# Mutating a nanobody against a bacterial nucleotidyltransferase domain

The target was a bacterial polymerase beta nucleotidyltransferase domain-containing protein, possibly just one domain of it.

Target sequence: MYNYFMDKYSPKLNNLFSQFEEIKIVYLFGSQATKRTAPLSDYDFALYLDPKITVNRKKEIMLTLIAEISKILQTNKIDLILLNDSIFPLLKFNILKEGILIYQKSPYKILVESAIYNEYFDFKVFSQSYSL

Starting nanobody, numbered sequentially along the chain: QVQLVESGGGVVQAGGSLRLSCAASGSLADADVLAWYRQAPGNVRRLVAAIRTETGTLNYEDSVRGRFTISRDNAENTVSLQMNSLKPEDTAIYYCNVIFYNERLGRARPSWGQGTQVTVSS

Predicted complex (target, then binder):
């Protein structure tokens, strides 16, 4: 699937992400991927980082990445979210369903997506059981 | 989203001084990084000075160390850059930058101002 964002920014973004061994997955999501009209949409990035790093190292990476991404994209309309720490199963599921995978290291795609799918469908199975 | 407006730019002769100020539309009390960047014509935007607010750690580009001072004023909700002993190579657009990180939510957001021009004549 062709995307003007991926053609223009993917090389610079992938070069940035490759400088950090801790970065395992990056998704692009949010309204920019779904709308064709005005450029008022947000760029939302979801990251999965090595779960073994410290809280302080996580913070350093997040602070560095948001500054560098916003310089590359030349906009303030950016959010950067950790998949490791997000407490919203529906949000994580929607990122997998509607997001664009822009960076990955093997085997983290399978591991992370499986965990998110399982978390989401536990709620769905419970809800369906009570609807019968 | 915090809006940032830079001021204090202008034209100055080499050896002179300027003080840049960055006013914020919302509180900077919870900001994690306060910074100034600059972009000379034909160059990439690069860091000039930064404050890591949790530790108070200051970082400066080597070429401005000892000449420039970044500071913040929580009561005035501003970030400033005092620039002394200005040189022609300091000519650039200067940008204020603030970063917020919510550790509980794992969420980071940036704010950039639109910039203020500094021109140092020889």
């Amino acid at each position: 699937m062709y995307n003007y964002f991926m053609d223009k920014y993917s090389p610079k973004l992938n070069n940035l992400f490759s400088q950090f061994e801790e970065i395992k997955i990056v998704y692009l999501f949010g309204s920019q991927a779904t709308k064709r009209t005005a450029p008022l949409s947000d760029y939302d990035f979801a990251l999965y980082l090595d779960p073994k790093i410290t809280v302080n190292r996580k913070k350093e990476i997040m602070l560095t990445l948001i500054a560098e991404i916003s310089k590359i994209l030349q906009t303030n309309k950016i959010d950067l979210i950790l998949l490791n720490d997000s407490i919203f199963p529906l949000l994580k599921f929607n990122i997998l369903k509607e997001g664009i995978l822009i960076y990955q290291k093997s085997p983290y795609k399978i591991l992370v997506e499986s965990a998110i799918y399982n978390e989401y469908f536990d709620f769905k199975v419970f809800s369906q059981s009570y609807s019968l | 989203q915090v809006q940032l407006v830079e001021s204090g730019g202008g034209v100055v002769q080499a050896g002179g001084s300027l003080r840049l100020s960055c006013a914020a539309s919302g509180s900077l009390a919870d900001a994690d990084v306060l910074a100034w960047y600059r972009q000379a014509p034909g160059n990439v935007r690069r860091l000039v000075a930064a404050i890591r607010t949790e530790t108070g750690t200051l970082n400066y580009e080597d070429s401005v160390r000892g000449r420039f001072t970044i500071s913040r004023d929580n009561a005035e909700n501003t970030v400033s850059l005092q620039m002394n002993s200005l040189k022609p190579e300091d000519t650039a657009i200067y940008y204020c930058n603030v970063i917020f990180y919510n550790e509980r939510l794992g969420r980071a957001r940036p704010s950039w101002g639109q910039g203020t021009q500094v021109t140092v004549s020889s």

All structures here are models, and the effects on binding are estimates that no experiment has tested.

## Y101H

The first design made the mutation Y101H in the nanobody's CDR3 loop, where Tyr101 lay against the target's helical residues Lys59 and Met62. It was predicted to bind much more weakly than the starting design, which remained the incumbent, or best so far. The variant could not be placed reliably on the target. Histidine's smaller, more polar ring may be a poor partner for methionine and the hydrocarbon stem of lysine.

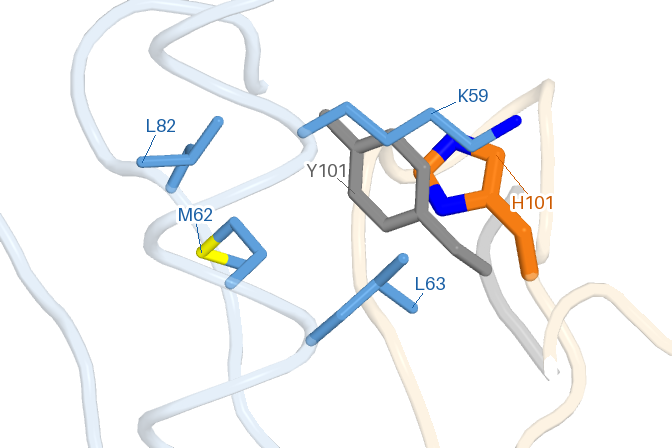
Y101H laid onto the earlier pose, with the old side chain gray, the new one orange, and target residues Lys59, Met62, Leu63 and Leu82 blue. Here and below, any dashes link polar atoms that lie close in one sampled model; the text follows the consensus of the predictions, so the two can differ.

## E54D/A108S

Glu54 in CDR2 formed a salt bridge with target Lys59. Ala108 in CDR3 touched target Ile66 and Leu80 and shared a backbone hydrogen bond with the latter. With E54D/A108S, predicted binding was much weaker, and the pair was discarded. No dependable complex emerged. The shorter aspartate may have fallen short of the lysine, or serine's hydroxyl may have been unwelcome among hydrophobic neighbors.

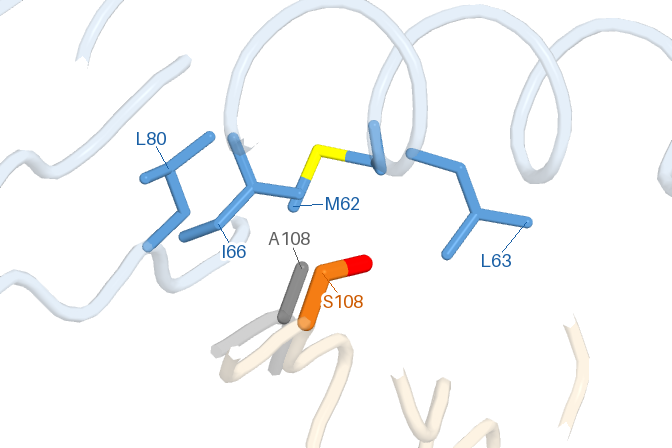
A108S near target Met62, Leu63, Ile66 and Leu80.

## G106Q/P110L

Both mutations fell in CDR3. Gly106 made a backbone hydrogen bond with target Leu82, while Pro110 rested against target Ile66, Ser70 and Ile78. The design was predicted to bind more tightly and became the incumbent.

Gln106 kept the backbone bond, added contact with Leu82 and Asp85, and hydrogen-bonded to Asp85. Leu110 still met Ile66 and Ser70 but exchanged Ile78 for Asn76, and the nanobody's Ala108 lost its packing against Leu80. Filling the space beside glycine plausibly helped, although this design alone could not separate the two mutations.

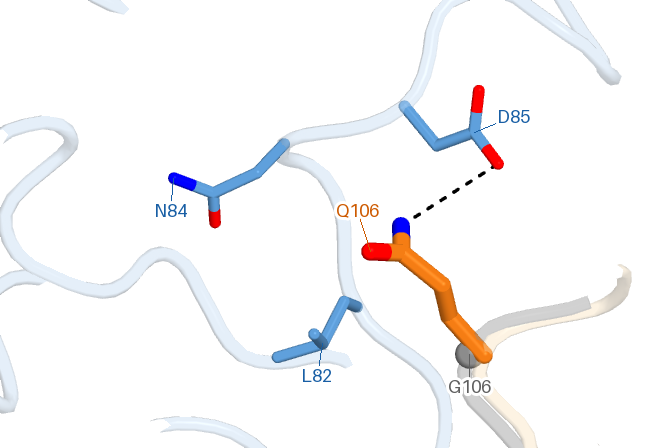
G106Q near target Leu82, Asn84 and Asp85.

## Y101F

Y101F removed the hydroxyl from the ring lying against target Lys59 and Met62. Predicted binding was stronger, so Phe101 joined Gln106 and Leu110 in the incumbent. The ring kept both partners. Elsewhere, the nanobody's Glu103 gained a salt bridge with Lys59, and its Ala108 lost a contact with Met62. Together with the histidine result, this suggested that the site prefers a nonpolar ring.

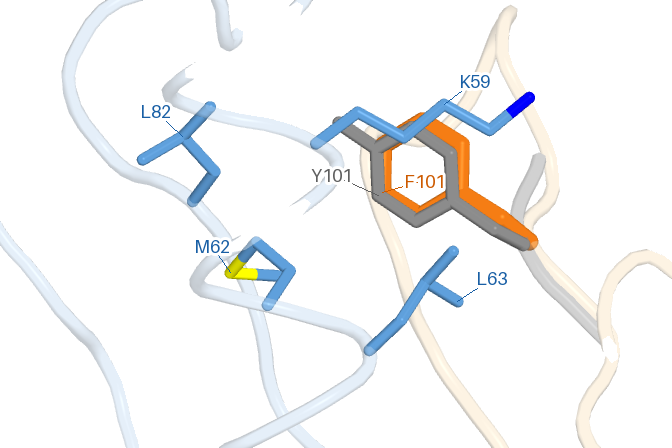
Y101F near target Lys59, Met62, Leu63 and Leu82.

## R52L

In the incumbent, Arg52 of CDR2 formed a salt bridge with target Glu60. R52L was predicted to bind far more weakly and was dropped. Its position on the target was uncertain, but leucine cannot pair with a carboxylate, so loss of the bridge was a likely cause.

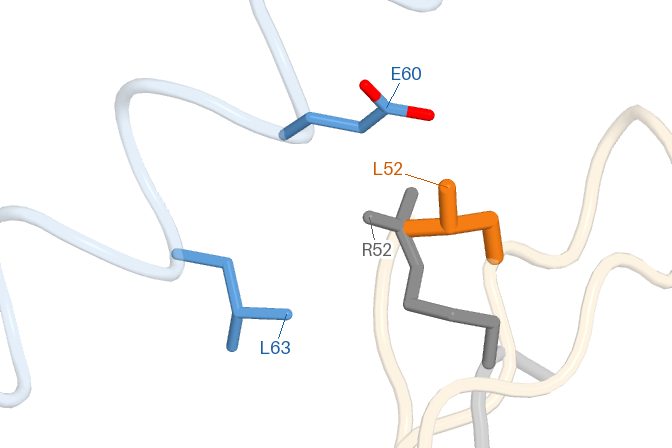
R52L near target Glu60 and Leu63.

## Q106G

Q106G restored the original glycine, removing a side chain that touched target Leu82 and Asp85. Predicted binding was weaker, and Gln106 stayed. The backbone bond to Leu82 survived, but the side-chain contacts vanished. The nanobody's Ala108 regained Met62, while its framework Arg45 lost a hydrogen bond involving the backbone at target Lys71. This reversal isolated a benefit from glutamine, probably through its extra packing.

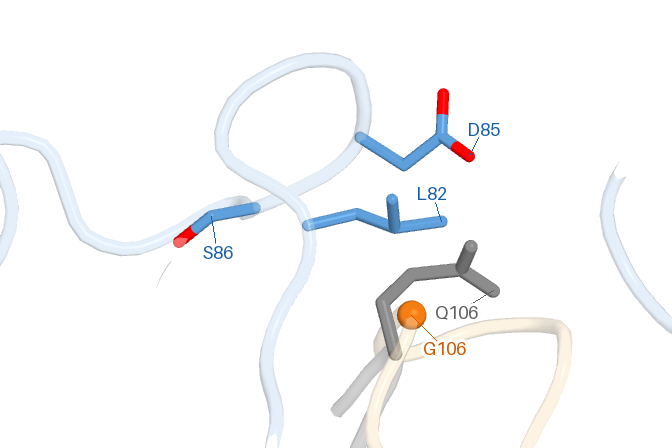
Q106G near target Leu82, Asp85 and Ser86.

## A108G/S111Q

Ala108 sat against target Ile66 and kept its backbone bond to Leu80, whereas Ser111, also in CDR3, only grazed target Asn76. A108G/S111Q was predicted to bind much more weakly, leaving the incumbent in place. There was no trustworthy model of the complex. Glycine would remove a packing methyl group and loosen the backbone, but the glutamine could also have contributed.

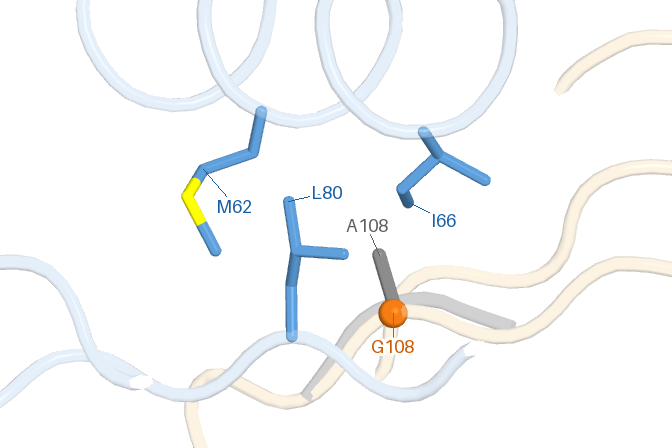
A108G near target Met62, Ile66 and Leu80.

## F101I

F101I put a branched aliphatic side chain where the phenyl ring met target Lys59 and Met62. Predicted binding became far weaker, and Phe101 was retained. With no reliable placement to inspect, the reason could only be inferred: hydrophobicity alone seemed insufficient, and the site probably needs the reach and flat face of a six-membered ring.

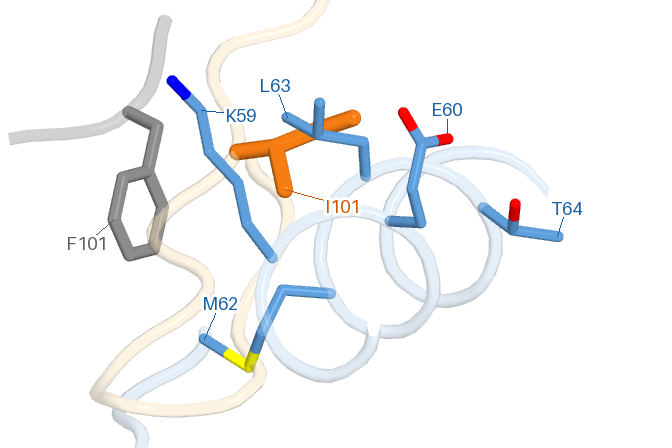
F101I laid onto the earlier pose, near target Lys59, Glu60, Met62 and Leu63.

## E103P

Glu103 in CDR3 formed a salt bridge with target Lys59. After E103P, predicted binding was about the same, and the incumbent stood. Proline made no persistent contact with the target. The bridge may have been dispensable because the nanobody's Asp32 and Glu54 also paired with that lysine in the incumbent.

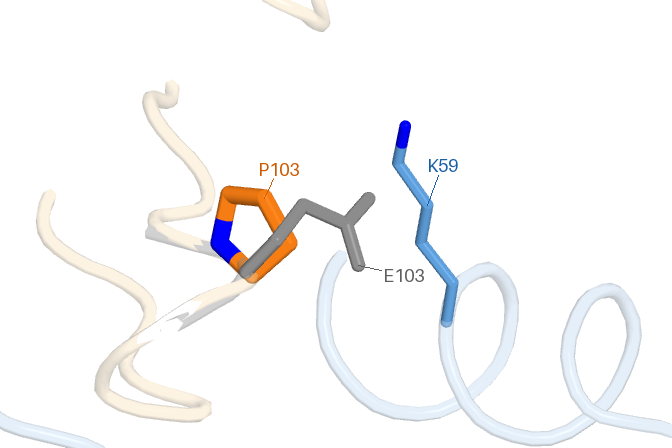
E103P near target Lys59.

## R52I/Q106M

This design replaced Arg52, the partner of target Glu60, and Gln106, which lay against target Leu82 and Asp85 and bonded to Leu82's backbone. R52I/Q106M was predicted to bind far more weakly and was set aside. The model settled on no convincing arrangement. As with R52L, losing the positive charge could have been enough, so methionine's own effect remained unknown.

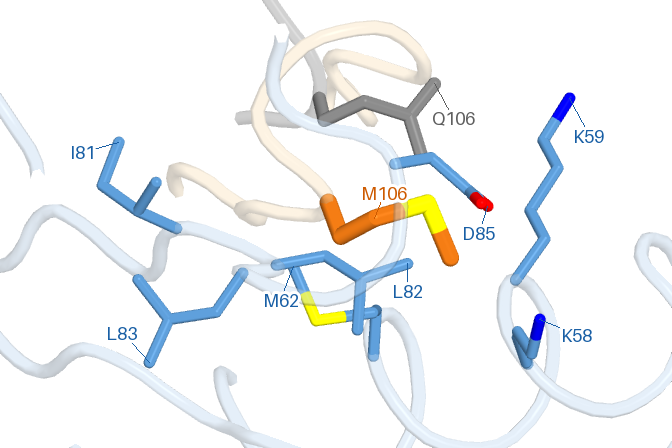
Q106M laid onto the earlier pose, near target Lys58, Met62, Leu82 and Asp85.

## L105Y

Leu105 in CDR3 touched Phe88 in a target loop. L105Y left predicted binding essentially unchanged and was not adopted. Tyrosine met the same residue and found no new partner, suggesting that an aromatic ring offered little over leucine here.

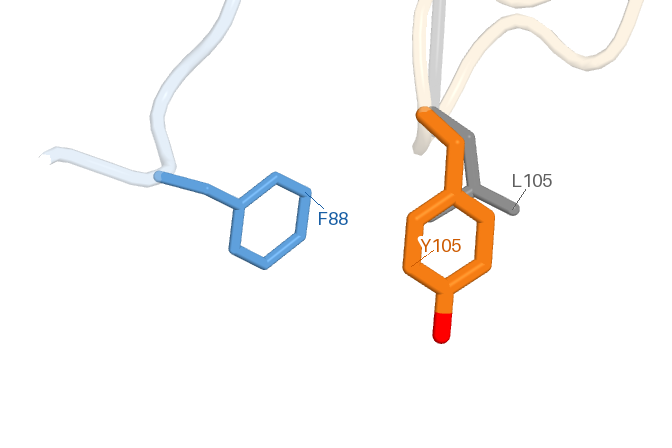
L105Y near target Phe88.

## R104M/S111Q

The CDR3 residues Arg104 and Ser111 only brushed target Phe88 and Asn76, respectively. R104M/S111Q was predicted to bind about as tightly as the incumbent, which was kept. Both replacements remained just as marginal to the interface. Because Gln111 was tolerated here, glycine became the likelier cause of the weaker prediction for A108G/S111Q.

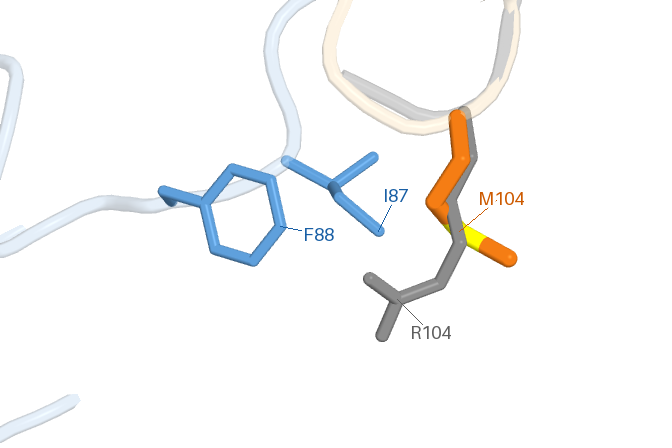
R104M near target Ile87 and Phe88.

## V33W

V33W enlarged a CDR1 side chain that rested against target Leu63. Predicted binding was much weaker, so valine stayed. Despite its size, tryptophan hardly reached Leu63, and the nanobody's neighboring Asp32 lost contact with that residue too. The indole probably did not fit the space and displaced the loop from the helix.

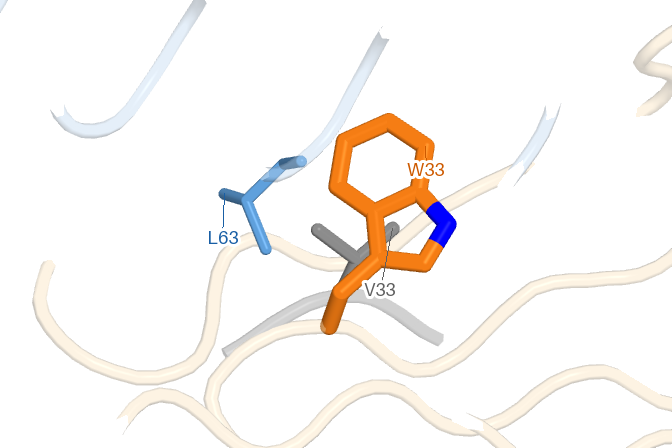
V33W near target Leu63.

## R104Y/L110F

Arg104 had only a glancing contact with target Phe88, while Leu110 nestled against target Ile66, Ser70 and Asn76. The R104Y/L110F design was predicted to bind far more weakly and went no further. Its docking was too uncertain to show new contacts. Crowding by a rigid ring at position 110 was plausible, although an effect of Tyr104 could not be excluded.

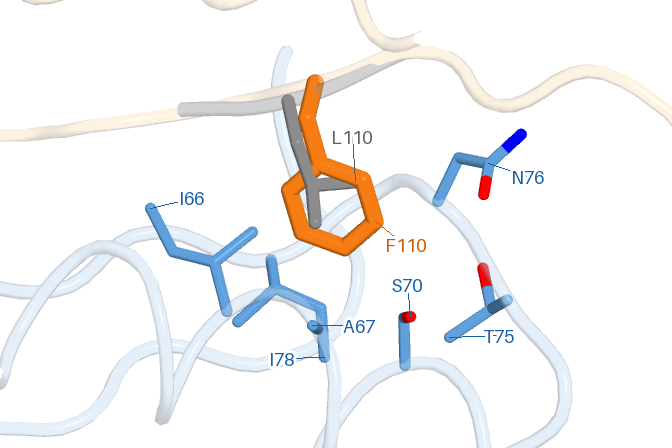
L110F near target Ile66, Ala67, Ser70, Asn76 and Ile78.

## L105F/L110S

L105F/L110S replaced two leucines, the first touching target Phe88 and the second Ile66, Ser70 and Asn76. Predicted binding was far weaker, and both leucines were retained. Phe105 still met Phe88, but Ser110 touched only Ile66. Since tyrosine had been tolerated at 105, the lost packing at 110 was the more likely explanation.

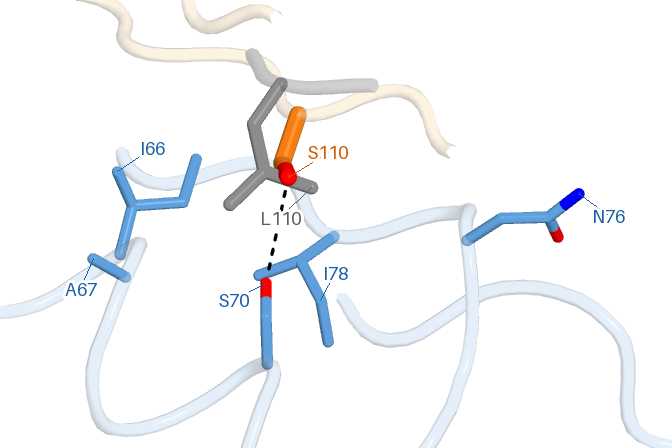
L110S near target Ile66, Ala67, Ser70 and Asn76.

## L110I

L110I moved the branch point of the side chain contacting target Ile66, Ser70 and Asn76. There was little change in predicted binding, and the incumbent kept leucine. Isoleucine preserved the Ile66 and Ser70 contacts and traded Asn76 for Ala67. Either medium-sized aliphatic residue appeared to fill the site adequately.

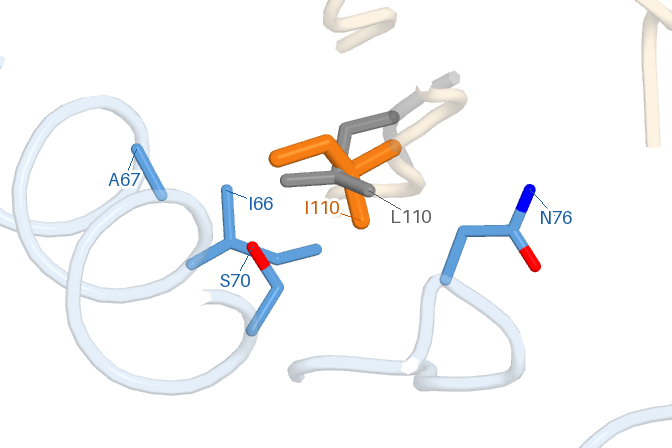
L110I near target Ile66, Ala67, Ser70 and Asn76.

## Q106E

Q106E swapped an amide for a carboxylate in the side chain beside target Leu82 and Asp85. The design was predicted to bind much more weakly and was not carried forward. Glu106 kept its packing and backbone bond with Leu82 and even gained a salt bridge with target Lys58. However, it sat close to the negatively charged Asp85, and the nanobody's Arg109 lost its bridge with target Asp79. Repulsion and that loss probably outweighed the new ion pair.

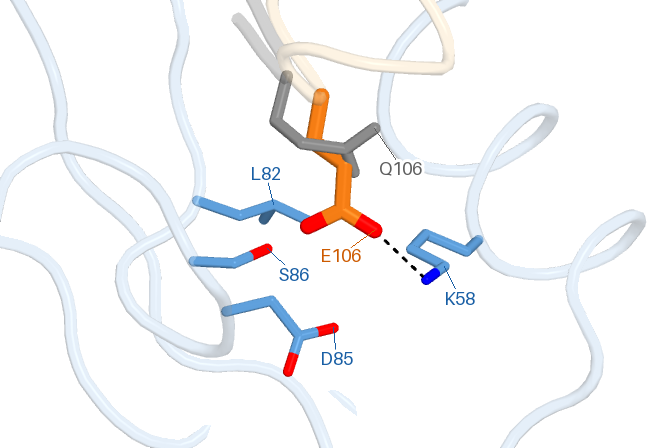
Q106E near target Lys58, Leu82, Asp85 and Ser86.

## The final design

The best design overall carried Y101F/G106Q/P110L. It was predicted to bind much more tightly than the starting nanobody, and its interface was modeled with confidence.

Final sequence: QVQLVESGGGVVQAGGSLRLSCAASGSLADADVLAWYRQAPGNVRRLVAAIRTETGTLNYEDSVRGRFTISRDNAENTVSLQMNSLKPEDTAIYYCNVIFFNERLQRARLSWGQGTQVTVSS

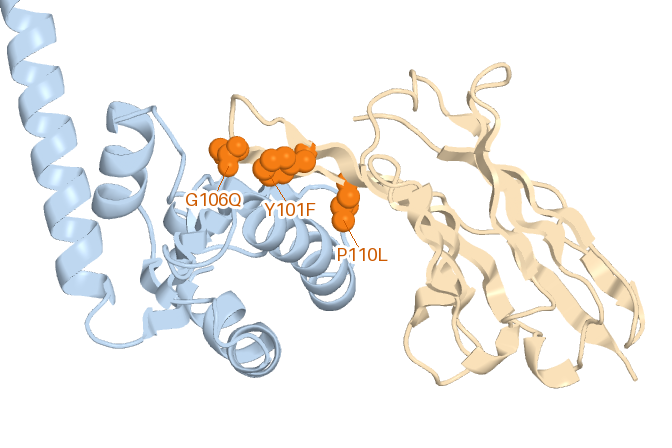
The final complex, with the target pale blue, the nanobody pale orange, and the side chains that differ from the start shown as orange spheres.

## What this target wants from a binder

The predictions favor a CDR3 that pairs with the target's strand through backbone hydrogen bonds, from binder position 106 to Leu82 and from 108 to Leu80, while covering the neighboring helical surface. Against that surface, they favor phenylalanine at 101 for target Lys59 and Met62, and leucine or isoleucine at 110 for Ile66 and Ser70. Compact valine at 33 suits target Leu63. Alanine at 108 looks worth keeping, though it was only changed alongside other residues. Binder Ile99 and Trp112 also contact this surface but were never varied.

Around those contacts, the predictions favor neutral glutamine at 106 beside target Asp85 and arginine at 52 opposite Glu60. The final model also pairs binder Asp32 and Glu54 with target Lys59, and binder Arg109 with Asp79. Positions 103, 104, 105 and 111 accepted some replacements without a predicted gain.

The predictions argue against histidine or isoleucine at 101, tryptophan's bulk at 33, a hydrophobic replacement at 52, and glycine or a negative charge at 106. On the less direct evidence of paired mutations, they also disfavor serine or glycine at 108 and serine or phenylalanine at 110.